Biochemist: The target is a ribosomal L7Ae/L30e/S12e/Gadd45 family protein from Oceanirhabdus, and the binder is a nanobody.

Target sequence: MNKFYNLIGMAKKAGKVSVGYNKCEEAILVNRSSLIITSEELSQNSLKKFKNSCEKHNVKMILNASSEELRRLLGKDKMIKVVSIDNKGFARKLWELWQEDIKCGGDHIDKN

Starting nanobody: EVQLVESGGGLVQAGGSLRLSCVASGIESEDFYHAWYRQPPGNERDWVATIYGEETDYADSVKGRFTVSRDNAKNTLYLQMNSLEPEDTATYYCWDAYRRIWGQGTLVTVSS

Modelled complex:
Amino acid sequence: MNKFYNLIGMAKKAGKVSVGYNKCEEAILVNRSSLIITSEELSQNSLKKFKNSCEKHNVKMILNASSEELRRLLGKDKMIKVVSIDNKGFARKLWELWQEDIKCGGDHIDKN
Amino acid sequence: EVQLVESGGGLVQAGGSLRLSCVASGIESEDFYHAWYRQPPGNERDWVATIYGEETDYADSVKGRFTVSRDNAKNTLYLQMNSLEPEDTATYYCWDAYRRIWGQGTLVTVSS
């Protein structure tokens, strides 16, 4: 799964990532966001709000990304609960990588 | 406390059909990312189908024979299985991305 998080890092270097609740919400509302990625640390109430905004604006969501990996890649002491990918090319490839991982019983799906 | 409950499994002859259900017990469901997996006897759990909104995807081995759907009013995920083959014999599990939980499984046995 290193490819998924590495690609987020590349998107950040390209200036195509918004980080945090307020910036991601704004990105959705102004139709800049192409993909929302939430971590396991995002509250259920916040997740519901993003779900509603994403549905209204046709933005896909990825759930339960690692907050530890996001913090490592995005470089702050702050807990990172949500990021927006503000580029269609990056978003499409990230979506593909996530779907492939699910199909292979990958790291993003909790096993009992 | 919170659990997913699969049902609809049983013994069926090759060529037959079954519909599996997965109900979220004890909480309201959210229309989100769900998947079906199966575990053949003595083997690892394999991905079968994914549903996200109206988008569906299937493993090559079941494509054209299985259909995943969701009824949010009933808080229920379905897997319609047609043209069943002995190789479809497995315990079938549902997975809910929003709650990050697995069901306990329902056994499907397909006899020749």

Where is the site?

Structural biologist: It spans helices, a strand and loops, including the target's C-terminal tail. All structures and binding effects here come from a computer model's assessment of the interface, not from measurement. Numbering runs sequentially along each chain, without an antibody scheme, and changes are always in the binder.

Biochemist: The starting design is our reference. What about Tyr33 to Trp, in CDR1?

Structural biologist: Tyr33 hydrogen-bonds to target Gln99 and rests against Ile102. With Trp, predicted affinity is lower. No reliable pose emerges, but the larger ring may fit poorly.

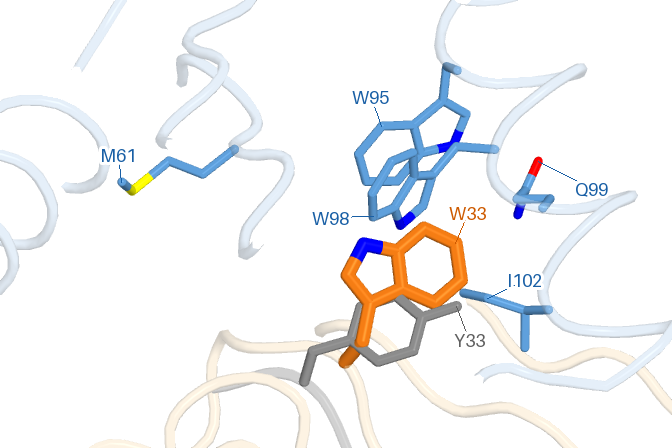
Tyr33 to Trp near target Gln99 and Ile102, with the old side chain gray, the new one orange and target residues blue. Each close-up shows one of several predicted models, with close polar atoms joined by dashes; the text goes by what most predictions agree on, which may be fewer bonds.

Biochemist: Thr50 to Arg, in CDR2?

Structural biologist: Thr50 only grazes target Gln99 and Ile102. Computed binding goes down. The arginine's placement is uncertain; perhaps a long, positive side chain is unwelcome near target Lys103.

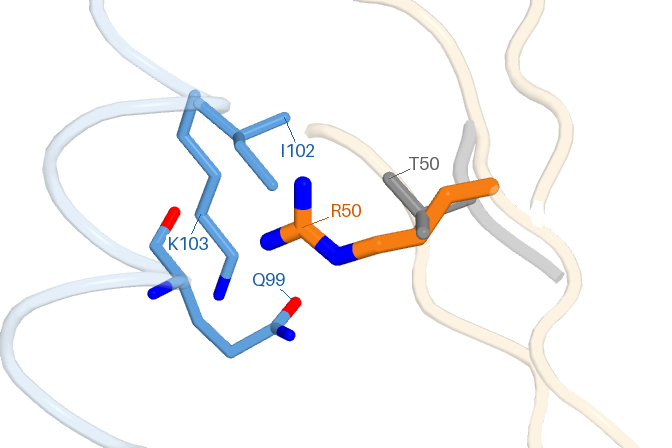
Thr50 to Arg, overlaid on the earlier pose, with target Gln99, Ile102 and Lys103.

Biochemist: What if Tyr33 goes to Asp?

Structural biologist: That replaces the ring lying against target Gln99 and Ile102, and is predicted to be damaging. The new contacts are unclear, though a short carboxylate probably covers a hydrophobic residue poorly.

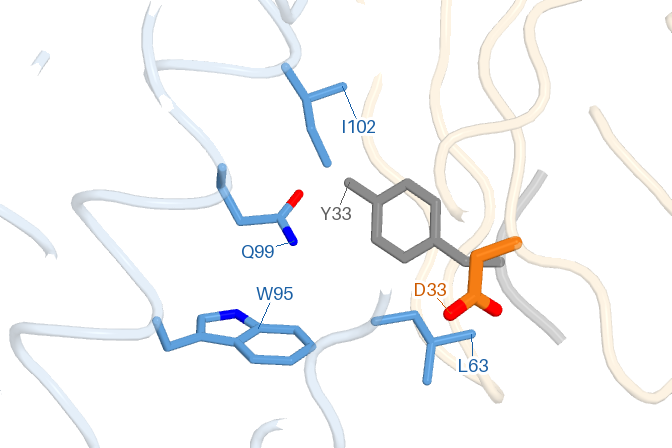
Tyr33 to Asp, with target Leu63, Gln99 and Ile102.

Biochemist: And Arg100 to Gln, in CDR3?

Structural biologist: Arg100 leans on target Asn64. This design is inferior by the score. Reach or charge may matter, but there is no dependable structure to say which.

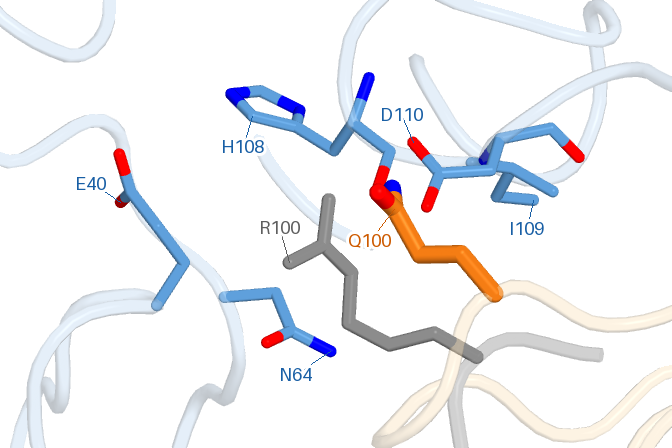
Arg100 to Gln, overlaid on the earlier pose, with target Glu40, Asn64 and Asp110.

Biochemist: How about Tyr98 to Arg?

Structural biologist: This CDR3 ring sits against target Gln44 and Leu47. The change is predicted to destabilize the complex. The pose is unresolved, but I suspect leucine prefers an aromatic neighbor to a charged one.

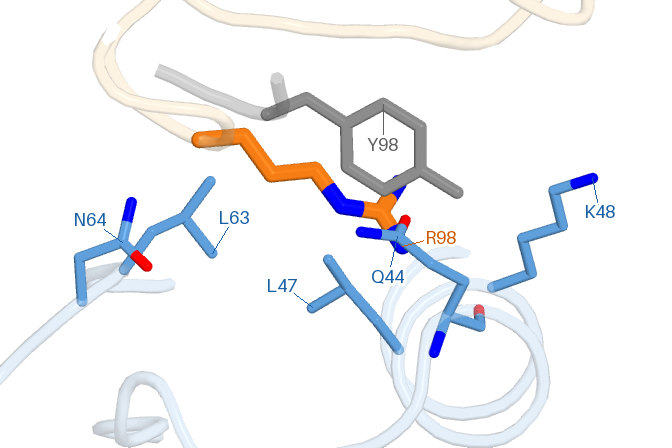
Tyr98 to Arg, overlaid on the earlier pose, with target Gln44 and Leu47.

Biochemist: Asp31 to Leu, in CDR1?

Structural biologist: Asp31 lies near another negative charge, target Glu55. Predicted affinity is higher, and this becomes the reference. Leucine makes no lasting contact, and packing on target Gln99 and Ile109 diminishes, so the gain may come from relieving repulsion.

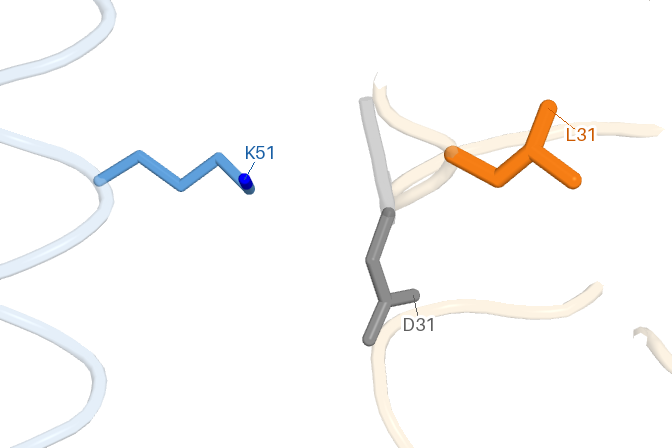
Asp31 to Leu, with target Lys51.

Biochemist: What does the binder's Trp95 to Tyr do?

Structural biologist: That CDR3 tryptophan lies against Ile109 in the target's tail. Computed binding goes down. The model cannot place this design confidently; a smaller ring may cover the isoleucine less well.

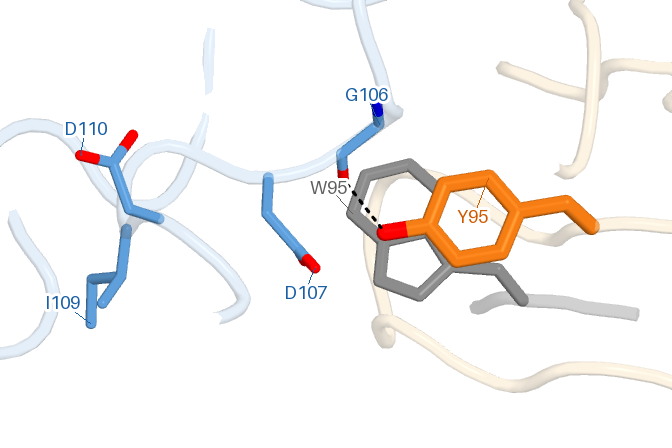
Binder Trp95 to Tyr, with target Ile109 and Asp110.

Biochemist: Phe32 to Thr together with Tyr52 to Asn?

Structural biologist: Phe32 touches target Lys51. Tyr52, in CDR2, contacts target Lys60 and Trp95 and hydrogen-bonds to the Met61 backbone. Predicted affinity is far lower, with no trustworthy pose. Lost aromatic surface is a plausible cause, though this design cannot apportion the blame.

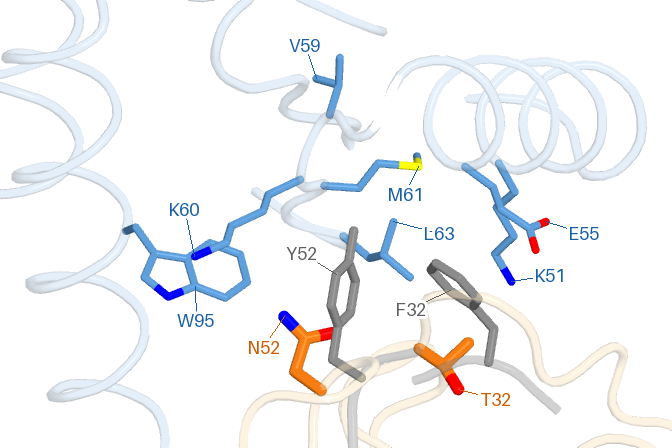
Phe32 to Thr and Tyr52 to Asn, with target Lys51, Lys60, Met61 and Trp95.

Biochemist: Tyr33 to Phe with Arg100 to Lys?

Structural biologist: In this reference, Tyr33 touches target Leu63 and Ile102 and hydrogen-bonds to Gln99, while Arg100 bonds to target Asn64 and the Glu40 backbone. The pair is predicted to be very damaging. The geometry is uncertain, but removing the hydroxyl and guanidinium could cost those bonds.

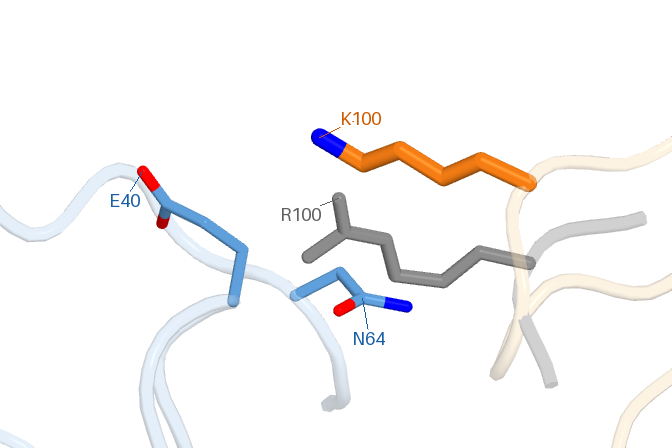
Arg100 to Lys, with target Glu40 and Asn64.

Biochemist: Ala97 to Glu, in CDR3?

Structural biologist: Ala97 holds target Asn64 through a backbone hydrogen bond. The change is predicted to stabilize the complex and is carried forward. Glutamate keeps that bond, reaches target Leu63 and hydrogen-bonds to His108, while binder Trp102 regains target Ile109. The longer side chain seems to use space that alanine leaves empty.

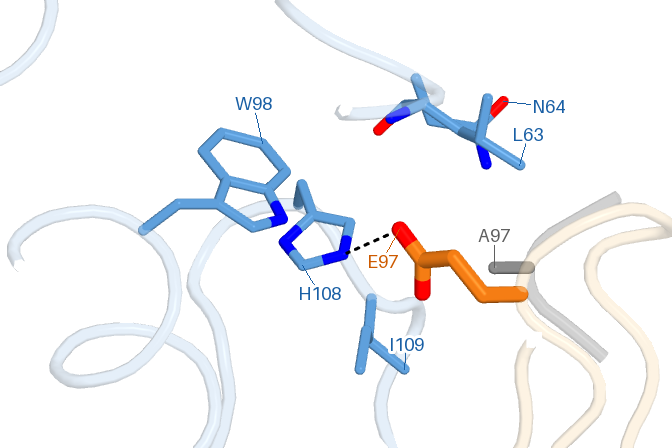
Ala97 to Glu, with target Leu63, Asn64 and His108.

Biochemist: Then Tyr33 to Leu, with Glu97 back to Ala?

Structural biologist: Tyr33 now rests on target Leu63, and Glu97 has the contacts just described. Computed binding drops sharply, and no clear pose results. Undoing the glutamate probably contributes, but leucine's share is unknown.

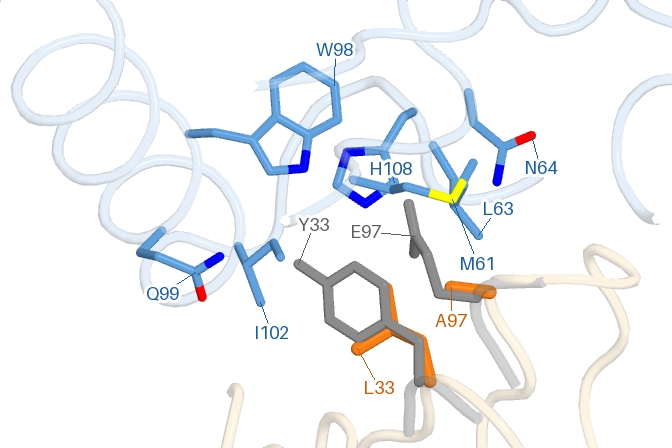
Tyr33 to Leu and Glu97 to Ala, with target Leu63, Asn64 and His108.

Biochemist: Arg100 to Tyr?

Structural biologist: The arginine still lies against target Asn64. Tyrosine is far inferior by the score. It touches target Asn64 and Ile109, but the nanobody shifts, and binder Glu28 and Glu30 lose their salt bridges to target Lys48 and Lys51. New packing elsewhere apparently fails to compensate.

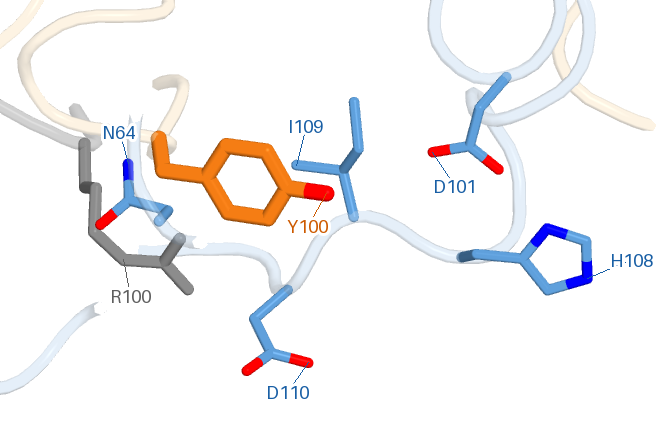
Arg100 to Tyr, with target Asn64 and Ile109.

Biochemist: What of Glu28 to Asp plus Gly53 to Tyr?

Structural biologist: Glu28, in CDR1, pairs with target Lys48; Gly53, in CDR2, has no consistent partner. Computed binding goes up, giving a new reference. Asp28 keeps the salt bridge, and Tyr53 settles against target Glu55. That added surface may help, though neither change is tested alone.

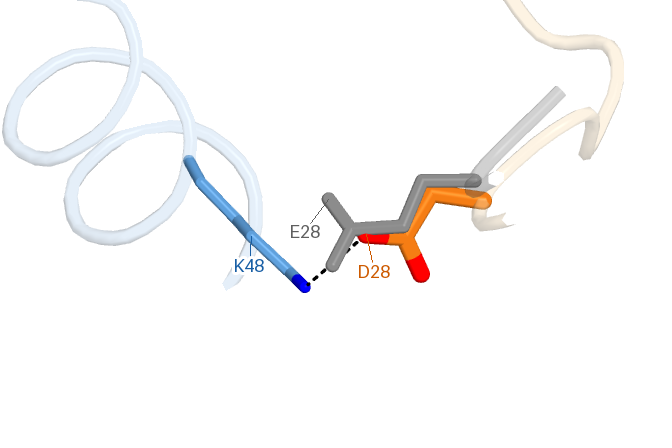
Glu28 to Asp, with target Lys48.

Biochemist: Ser29 to Ile?

Structural biologist: This CDR1 serine has no stable contact with the target. Predicted affinity is lower. Isoleucine finds none either, but neighboring contacts rearrange and the salt bridge from Asp28 to target Lys48 disappears, suggesting an effect on loop shape.

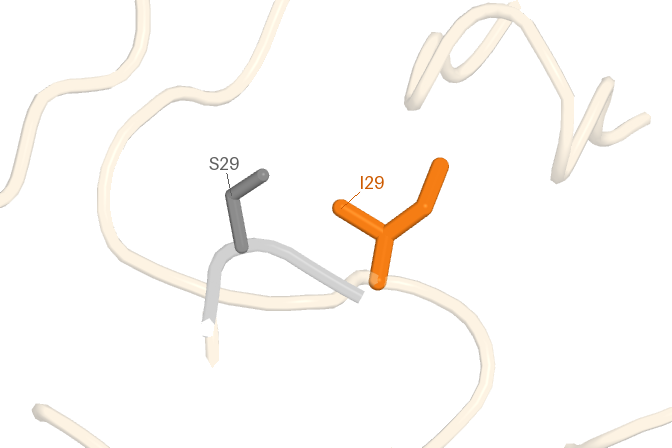
Ser29 to Ile, with the old binder overlaid on the new pose and no target residue close enough to draw.

Biochemist: And Ser29 to Ile combined with Tyr33 to Leu?

Structural biologist: Ser29 lacks a partner, and Tyr33 touches target Leu63. The pair is predicted to be tolerated, about level with the reference, which stays. Leu33 meets target Ile102, and binder Trp95 gains a hydrogen bond to the target's Ile109 backbone. Such gains may offset the loss of the CDR1 salt bridges, so position 33 need not always be aromatic.

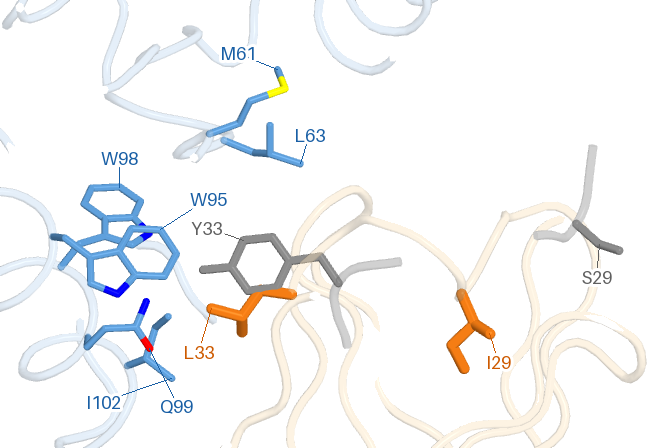
Ser29 to Ile and Tyr33 to Leu, with target Leu63 and Ile102.

Biochemist: Phe32 to Trp with Glu97 to Phe?

Structural biologist: Phe32 contacts target Lys51; Glu97 touches target Leu63 and hydrogen-bonds to Asn64 and His108. Together the changes are predicted to be advantageous, and both join the reference. Trp32 spans target Lys51 and Leu63. Phe97 gives up target His108 but keeps its backbone bond to Asn64 and reaches Ile102. Better hydrophobic coverage is the likely reason, from either ring or both.

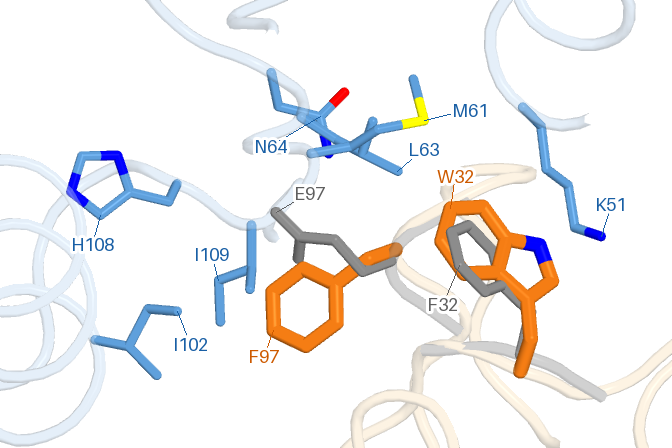
Phe32 to Trp and Glu97 to Phe, with target Lys51, Leu63, Asn64 and Ile102.

Biochemist: Leu31 back to Asp?

Structural biologist: Leu31 has no persistent target partner. The reversal is predicted to destabilize the complex. Aspartate finds no partner either, while Asp28 loses its salt bridge and Tyr98 loses target Lys51 and Leu63. Negative charge again seems unfavorable here, though direct contacts do not explain it.

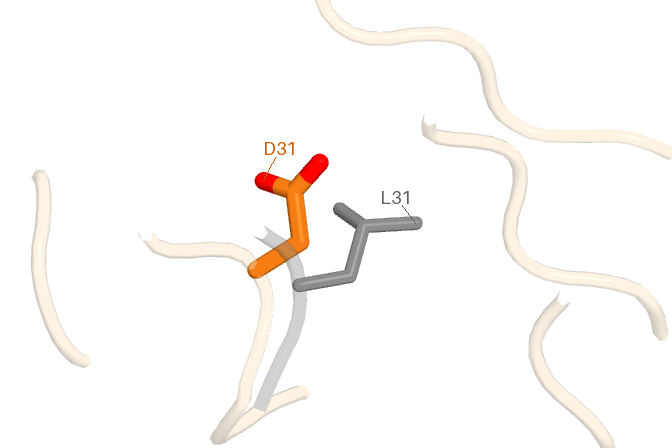
Leu31 to Asp, with no target residue near enough to show.

Biochemist: And Tyr52 to Asn by itself?

Structural biologist: Tyr52 still contacts target Lys60 and Trp95 and bonds to the Met61 backbone. Predicted affinity is much lower. Asparagine retains only target Trp95, and neighboring Tyr53 loses target Glu55. It is probably too short to supply both the packing and the hydrogen bond.

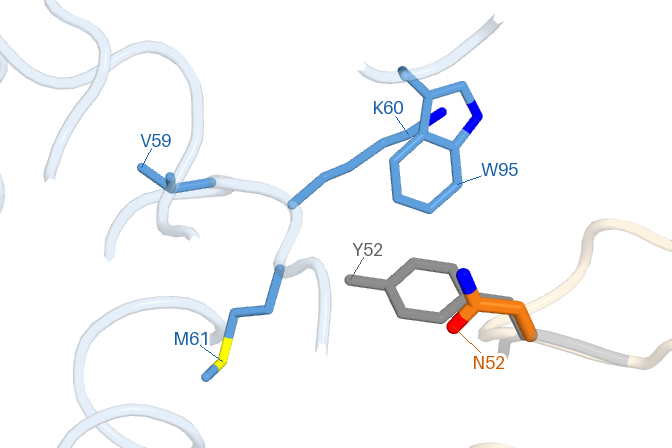
Tyr52 to Asn, with target Lys60, Met61 and Trp95.

Biochemist: Which design comes out best overall?

Structural biologist: The one carrying Glu28 to Asp, Asp31 to Leu, Phe32 to Trp, Gly53 to Tyr and Ala97 to Phe. Its predicted affinity is far higher than the starting design's, and its interface is modelled with confidence.

Its sequence: EVQLVESGGGLVQAGGSLRLSCVASGIDSELWYHAWYRQPPGNERDWVATIYYEETDYADSVKGRFTVSRDNAKNTLYLQMNSLEPEDTATYYCWDFYRRIWGQGTLVTVSS

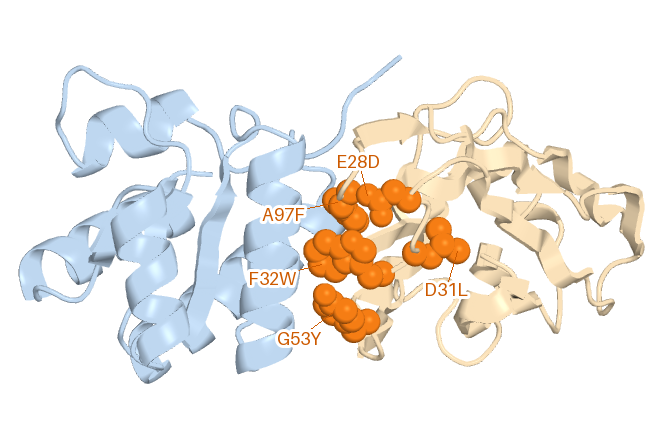
The final complex, with the target pale blue, the binder pale orange and side chains that differ from the start as orange spheres.

Biochemist: So what does this target want from a binder?

Structural biologist: The predictions favor broad aromatic coverage: binder Tyr52 against target Lys60 and Trp95, with its bond to the Met61 backbone; binder Trp95 on target Ile109; and Tyr98 on target Leu47. Trp32 and Phe97 are favored as a pair over target Leu63 and Ile102, as is Tyr53 when accompanied by Asp28. Arginine is preferred at binder position 100, where it reaches target Glu40, Asn64 and Asp110. Around these, binder Asp28, Glu30, Glu55 and Asp57 pair with target Lys48, Lys51, Lys60 and Lys103, respectively.

In the binder, the predictions argue against Asp at 31, Trp or Asp at 33, Arg at 50 or 98, Ile at 29 on its own, and smaller side chains at 52 or 95.